Client: My target is a PemK/MazF family toxin from a Bacillaceae type II toxin-antitoxin system: MSMNSGNSLNRKKGSSLSKRESLTRARRSAKHGDFFFAKWATSDGYVRESPCLVVSNHPDPHGEIIVLKCTTQQAKTSFDAPVSCLKFPSVVRCNKIYTIERSQLAFPISASIDTNEYQDIMNKLAAALCL

My starting design is a 68-residue minibinder: MSGEVSLAELYSVYWVAFVFVDNPPPRTRKKARKIIKKMSPAGKEAFIEHMENIGFPLTDEEIKEVLQ

This is the structural model for those sequences.
Amino acid sequence: MSMNSGNSLNRKKGSSLSKRESLTRARRSAKHGDFFFAKWATSDGYVRESPCLVVSNHPDPHGEIIVLKCTTQQAKTSFDAPVSCLKFPSVVRCNKIYTIERSQLAFPISASIDTNEYQDIMNKLAAALCL
Amino acid sequence: MSGEVSLAELYSVYWVAFVFVDNPPPRTRKKARKIIKKMSPAGKEAFIEHMENIGFPLTDEEIKEVLQ
């Protein structure tokens, strides 16, 4: 039940491997509309993690993906779009666009984005790109 | 068990840690503190470690508060 001295952790080795396999499968199947926590290495030597929304479909399950950064802060620009499916009230910053490796996807977020909210995000992304 | 964090609790650790560094509205921060209070001892230790890993280590006083 708890994480004390750690000796009991090794009794579930098969379960640990299954969790790793599950995460690997989630990374490979990441597609537009999916949320993940993604990892960012910073110049100060720390790894920061933030929610992101995948907005690309790659035919190669090992290929890079394009994501938008999410925040729990209030909207600041016209490119910020609300999302209602996350654990905390959040916005997607549609001008914070990143091409990342799938290995930077740290943890899948089990959420289904509302179709109307996703369309709003697509519109704001297009506006940020002057399309 | 004694040292294992469930996927559900790990999901909460990721979210709460992010909320604390993301400068959220006060209501959101307060909700995150309630989640920490309900975590198992293993979950609380995972949260403390995660905050260090993302570059925002808790102070000794904050650690004491989390573990109570």

How does it sit on the target?

Consultant: Every structure and binding outcome here is computed, and none is measured. The binder's first helix lays Leu7, Leu10, Tyr11, Tyr14, Trp15 and Phe18 across a surface that includes the target's Phe37, Pro51, Phe107 and Ile109, while its Asp22 hydrogen-bonds to the target loop from Thr71 to Gln73. The second helix gathers around target Phe88, and the third meets the target strand from Val47 to Glu49.

Client: Is the binder variant Phe18→Ile likely to gain or lose affinity?

Consultant: Likely to lose a great deal. In the first helix, Phe18 rests against target Ser50, Pro51, Thr71 and Thr72. With isoleucine, the binder cannot be placed reliably. A shorter, β-branched side chain may be a poor stand-in for a flat ring here.

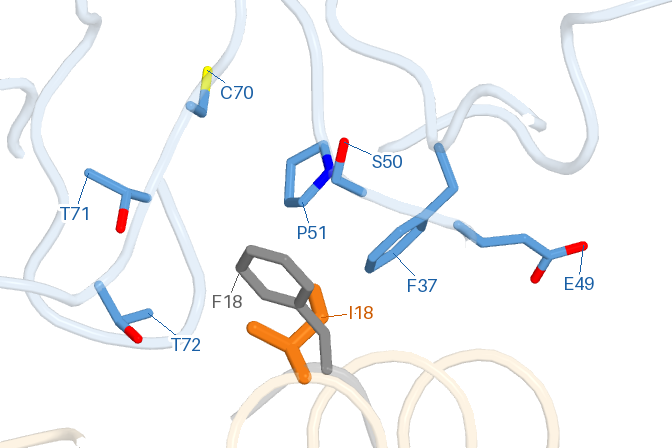
Phe18→Ile overlaid on the parent's pose near target Pro51, Thr71 and Thr72, with the old side chain gray, the new one orange and target residues blue. In every panel, a dashed line is a polar contact in that particular model; the discussion ignores those that don't recur across predictions.

Client: Is binding gained or reduced with Trp15→Pro?

Consultant: Sharply reduced, in the prediction. Trp15 reaches from the first helix to target Phe37, Pro51, Leu86, Lys87, Phe88 and Ile109, and the variant has no trustworthy docked position. Proline probably both empties this largely hydrophobic site and distorts the helix.

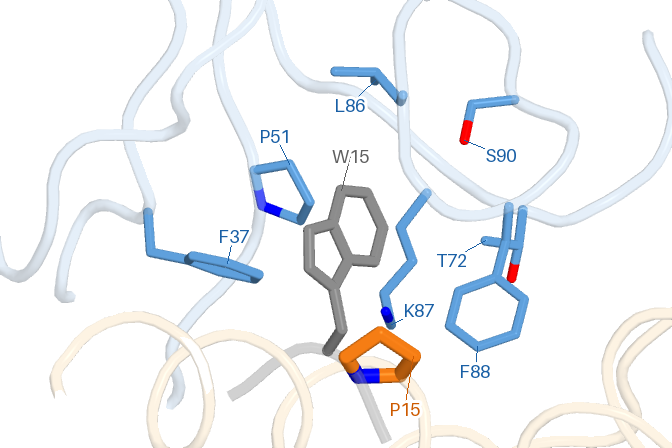
Trp15→Pro overlaid on the parent's pose near target Phe37, Pro51 and Phe88.

Client: Consider Ser12→Asp. Does it raise, lower or preserve binding?

Consultant: It raises predicted binding. Ser12, in the first helix, only grazes target Lys87, whereas aspartate forms a salt bridge with it. That charge pairing plausibly explains the gain, and this variant becomes the parent sequence.

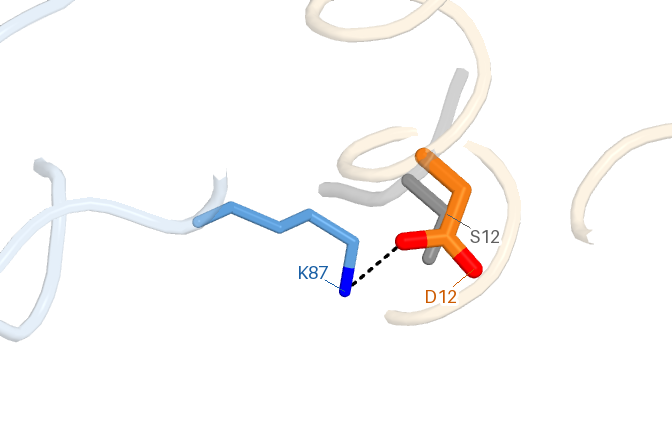
Ser12→Asp beside target Lys87.

Client: My colleague thinks Val19→Ile binds more poorly than the parent sequence. Is that true?

Consultant: Yes, the prediction agrees. Isoleucine keeps this first-helix position's contact with target Phe88 and adds Thr72. However, binder Ile35 loses its packing against Phe88, and binder Ile54 shifts from target Arg48 to Glu49. The extra bulk may disturb the fit around Phe88, so Val19 stays.

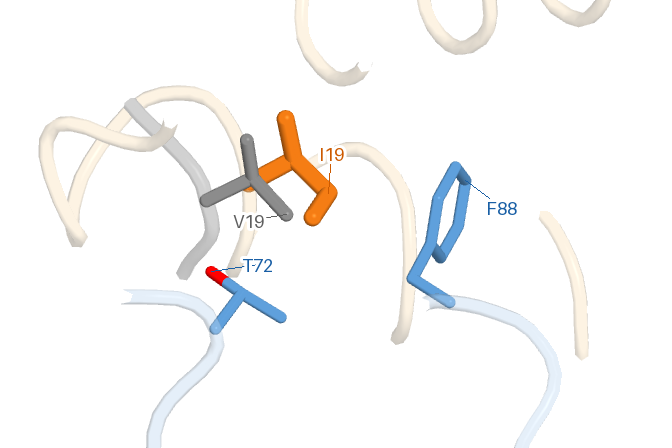
Val19→Ile with target Thr72 and Phe88.

Client: Explain briefly how Tyr11→Glu changes binding.

Consultant: It boosts modelled binding. Tyr11, in the first helix, lies against target Phe107 and Ile109. Glutamate keeps both contacts and also reaches target Ser110, hydrogen-bonding to its side chain and backbone. Its methylenes seem to supply enough packing while the carboxylate adds a polar anchor. Glu11 joins Asp12 in the parent sequence.

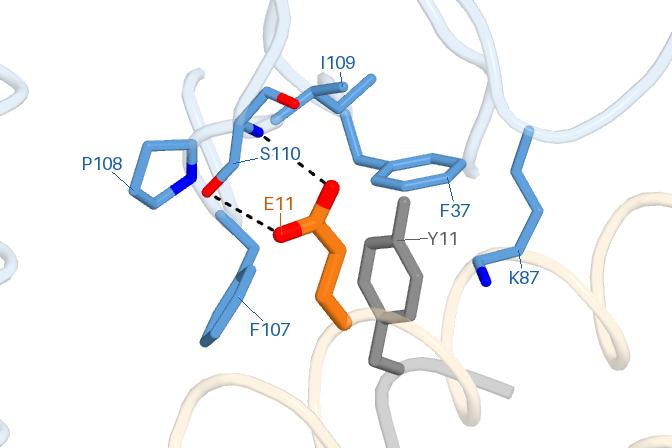
Tyr11→Glu with target Phe107, Ile109 and Ser110.

Client: What's the likely effect of Ala32→Phe?

Consultant: Likely a loss in binding. Ala32, in the second helix, nestles against target Phe88, which the new ring hardly reaches. Binder Asp22 also loses its hydrogen bond to the backbone of target Thr72, and binder Ile54 leaves target Glu49. There is probably too little room for a ring, and alanine stays.

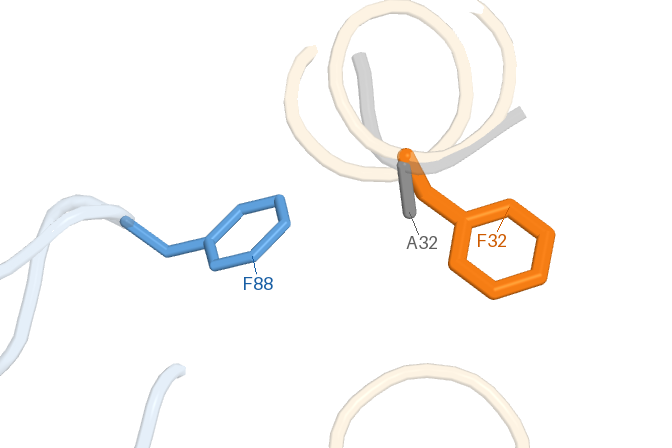
Ala32→Phe beside target Phe88.

Client: Assess whether His50→Tyr is likely to gain or lose affinity.

Consultant: Likely neither; affinity probably holds. His50, in the third helix, hydrogen-bonds to target Glu49. Tyrosine bonds to that residue's side chain and backbone, and packs against it and target Leu9. Binder Phe18 loses contact with target Phe37, though, which may offset the additions. The parent sequence is unchanged.

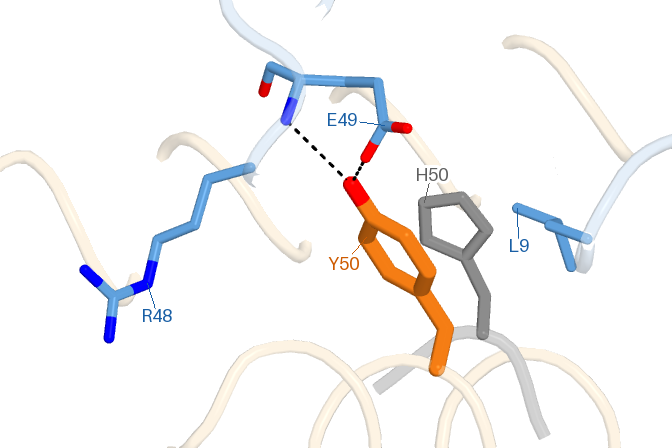
His50→Tyr with target Leu9, Arg48 and Glu49.

Client: Is binding gained or reduced with Phe56→Asp?

Consultant: Neither, as computed. Phe56, in a binder loop, leans on target Arg48, while aspartate finds no lasting partner despite its complementary charge. The ring's contact apparently contributes little. The substitution is not kept.

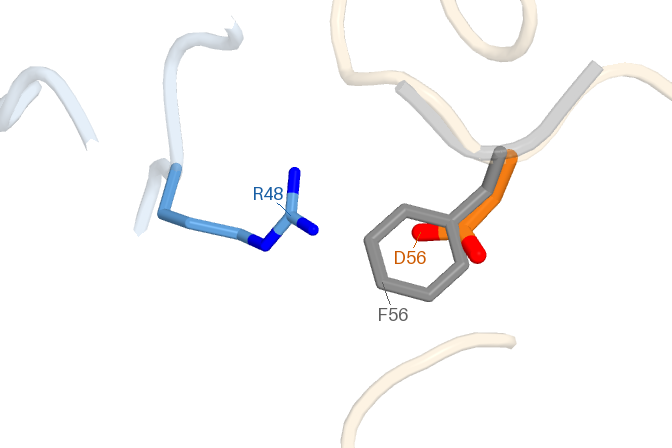
Phe56→Asp near target Arg48.

Client: Consider Pro24→Gln. Does it raise, lower or preserve binding?

Consultant: It is predicted to preserve it. The loop proline only brushes target Thr72, whereas glutamine hydrogen-bonds to Thr71, Thr72 and the backbone of Gln73. Losses elsewhere may cancel that benefit, including binder Glu11's bond to the side chain of target Ser110 and binder Phe18's contact with target Thr71. Pro24 stays.

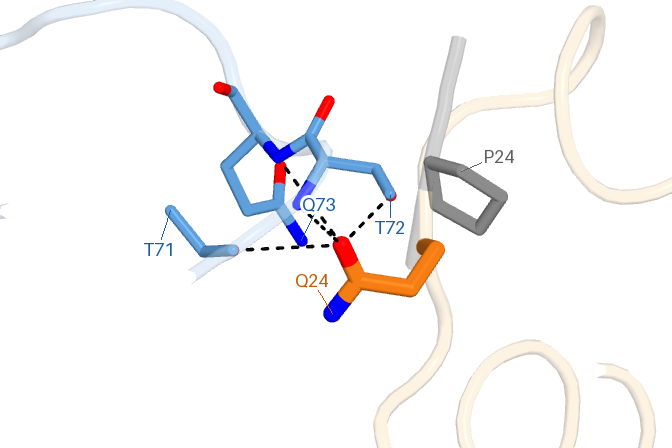
Pro24→Gln with target Thr71, Thr72 and Gln73.

Client: Does Trp15→Phe bind more poorly than the parent sequence, as my colleague suspects?

Consultant: No, predicted binding is comparable. Phenylalanine gives up target Pro51 but still meets Phe37, Leu86, Lys87, Phe88 and Ile109. Set beside the proline result, this suggests that a helix-compatible aromatic residue suffices, even without the full indole. The parent sequence retains tryptophan.

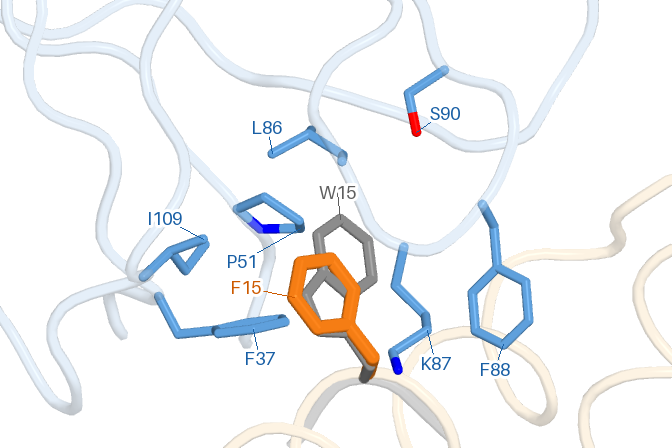
Trp15→Phe among target Phe37, Pro51, Leu86, Phe88 and Ile109.

Client: How does Glu4→Tyr change binding?

Consultant: It leaves computed binding as is. In the parent sequence, Glu4 hydrogen-bonds to target Ser15 from the N-terminal loop, and tyrosine packs against that serine instead. The trade looks even and is not carried forward.

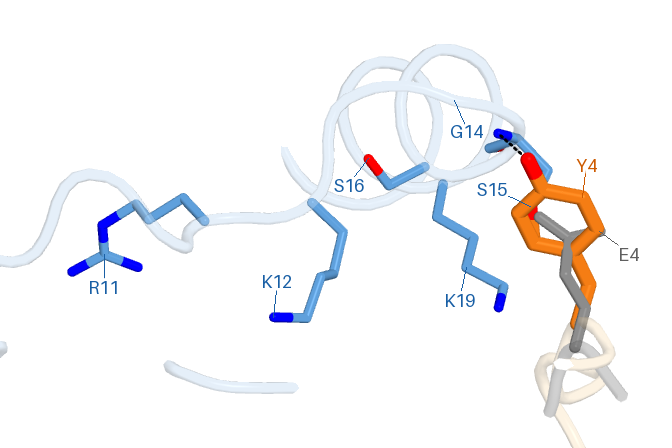
Glu4→Tyr near target Lys12, Ser15 and Lys19.

Client: What's the likely effect of Tyr14→Leu?

Consultant: Likely no real change. Leucine keeps this first-helix position against target Phe37, Glu49 and Phe107, though it misses Ala106, and binder Phe18 slips off Phe37. An aliphatic side chain appears able to do the ring's packing job. Tyr14 remains.

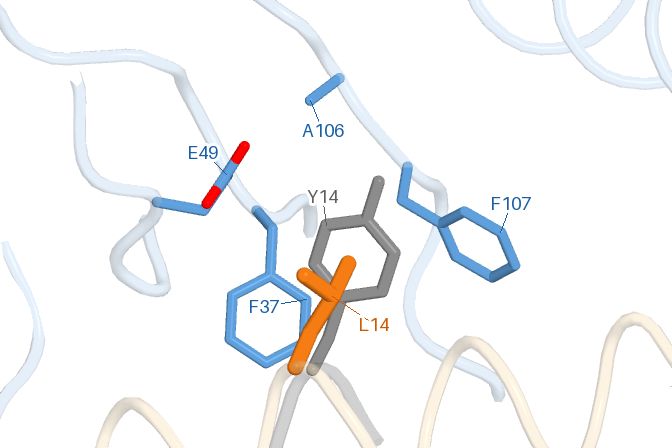
Tyr14→Leu with target Phe37, Glu49, Ala106 and Phe107.

Client: Is Ala32→Gly likely to gain or lose affinity?

Consultant: Neither; affinity is expected to hold. Without the methyl group, contact with target Phe88 becomes marginal. Since phenylalanine fares worse here, staying small seems to matter more than making that contact. Alanine is retained.

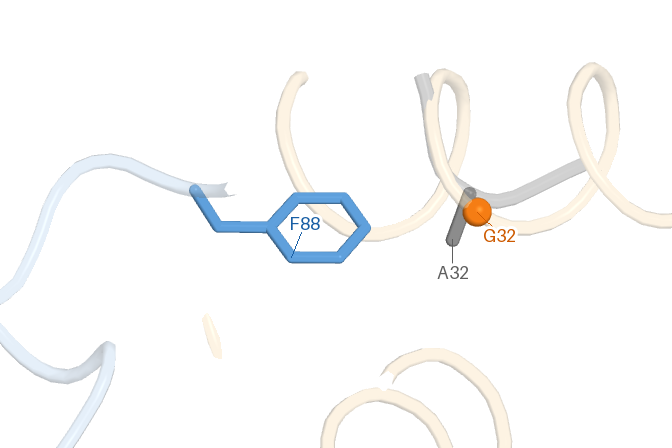
Ala32→Gly beside target Phe88.

Client: Is binding gained or reduced with Phe18→His?

Consultant: Neither; the prediction is about the same. Histidine keeps target Phe37, Ser50 and Pro51, lets go of Thr71 and Thr72, and hydrogen-bonds to the backbone of Glu49. Given the large predicted loss with isoleucine, a flat ring seems more important here than hydrophobicity alone. Phe18 stays.

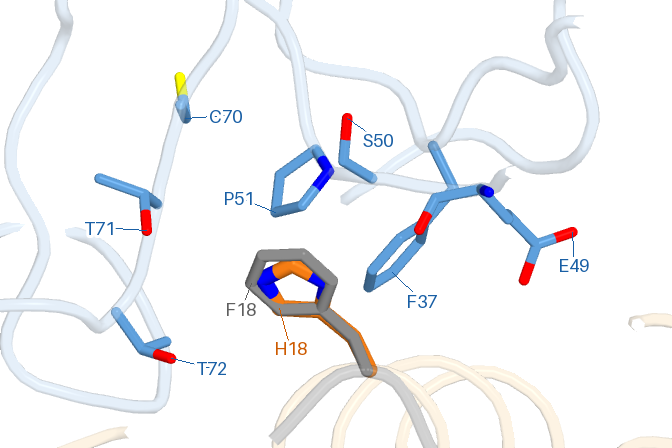
Phe18→His with target Phe37, Glu49, Ser50 and Pro51.

Client: Consider Glu4→Lys. Does it raise, lower or preserve binding?

Consultant: It preserves modelled binding. The hydrogen bond to target Ser15 disappears, and lysine makes no persistent contact. With both tyrosine and a charge reversal tolerated, this loop position probably contributes little. The parent sequence stands.

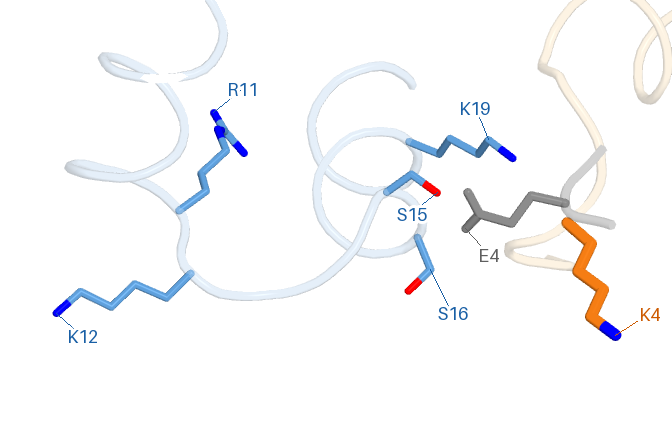
Glu4→Lys near target Lys12, Ser15 and Lys19.

Client: My colleague expects Ile35→Trp to bind more poorly than the parent sequence. Is that so?

Consultant: No, the two are computed to bind similarly. Either side chain reaches from the second helix to target Lys87 and Phe88, although with tryptophan, binder Asp12 no longer packs against Lys87. There seems to be room for bulk but no reward for it, so Ile35 remains.

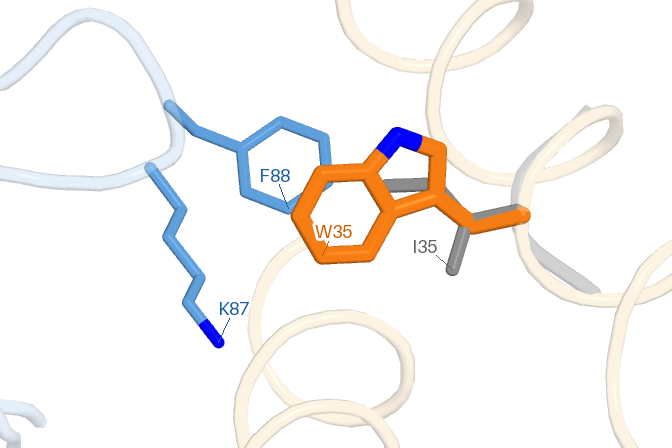
Ile35→Trp with target Lys87 and Phe88.

Client: Explain briefly how Asp22→Glu changes binding.

Consultant: Predicted binding stays level. Glutamate reproduces the hydrogen bonds to target Thr71, Thr72 and Gln73 and adds packing against Thr71. This loop apparently accepts a carboxylate at either length. Asp22 is kept.

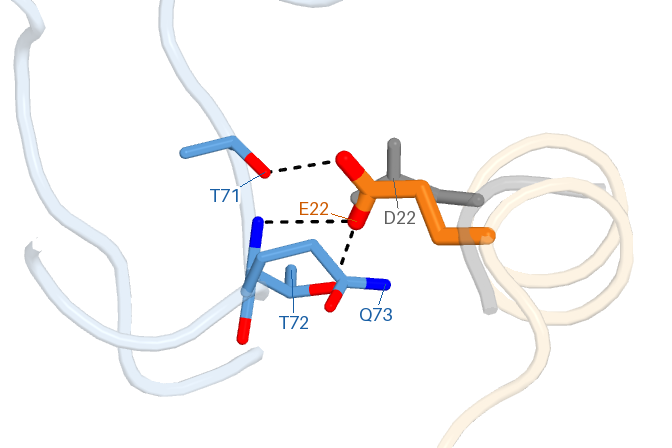
Asp22→Glu with target Thr71, Thr72 and Gln73.

Client: What's the likely effect of Ile54→Leu?

Consultant: Likely no real change. Both isomers rest against target Glu49 from the third helix, so the position of the branch seems unimportant here. The parent sequence keeps isoleucine.

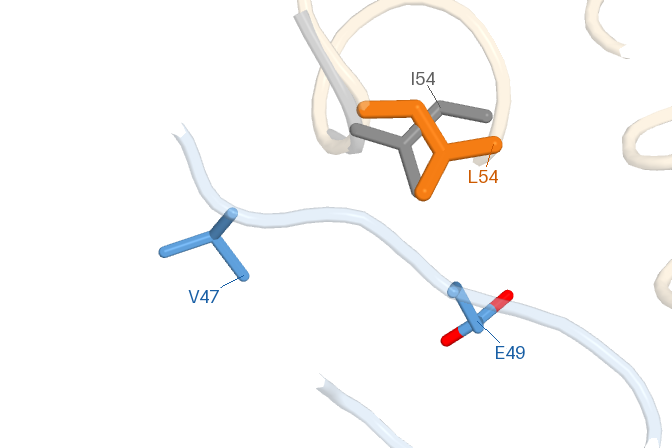
Ile54→Leu with target Val47 and Glu49.

Client: Which design is best overall?

Consultant: Ser12→Asp/Tyr11→Glu, which has a confidently modelled interface and is predicted to bind far better than the starting design: MSGEVSLAELEDVYWVAFVFVDNPPPRTRKKARKIIKKMSPAGKEAFIEHMENIGFPLTDEEIKEVLQ

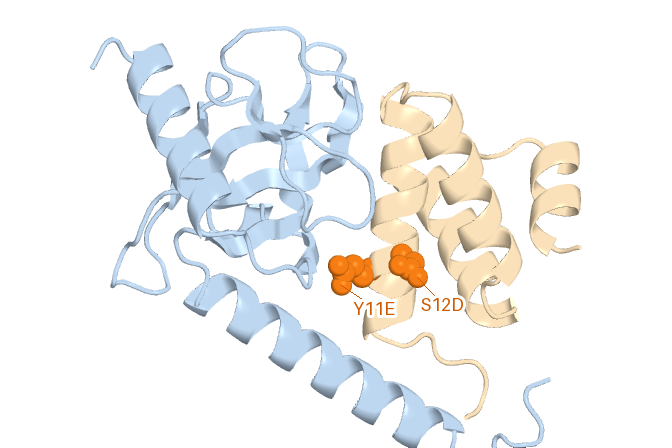
The whole final complex, with the target pale blue, the binder pale orange and the Ser12→Asp/Tyr11→Glu side chains as orange spheres.

Client: What does this target want from a binder?

Consultant: The predictions favor a first helix with rings at its center: tryptophan or phenylalanine at binder position 15, against target Phe37, Phe88 and Ile109, and phenylalanine or histidine at 18, against target Ser50 and Pro51. Binder position 14 can pack with either tyrosine or leucine.

The predicted gains come from acidic residues with specific partners beside that core: binder Asp12 with target Lys87, and binder Glu11 with target Ser110. Either acid at binder position 22 suits the target loop from Thr71 to Gln73.

The predictions argue against proline at binder position 15, isoleucine at 18, and added bulk facing target Phe88 at 19 and 32, where they favor valine and a small residue, respectively. Binder positions 4, 24, 35, 50, 54 and 56 tolerate the substitutions tried without improving, so judge any new contact together with what the rest of the interface gives up.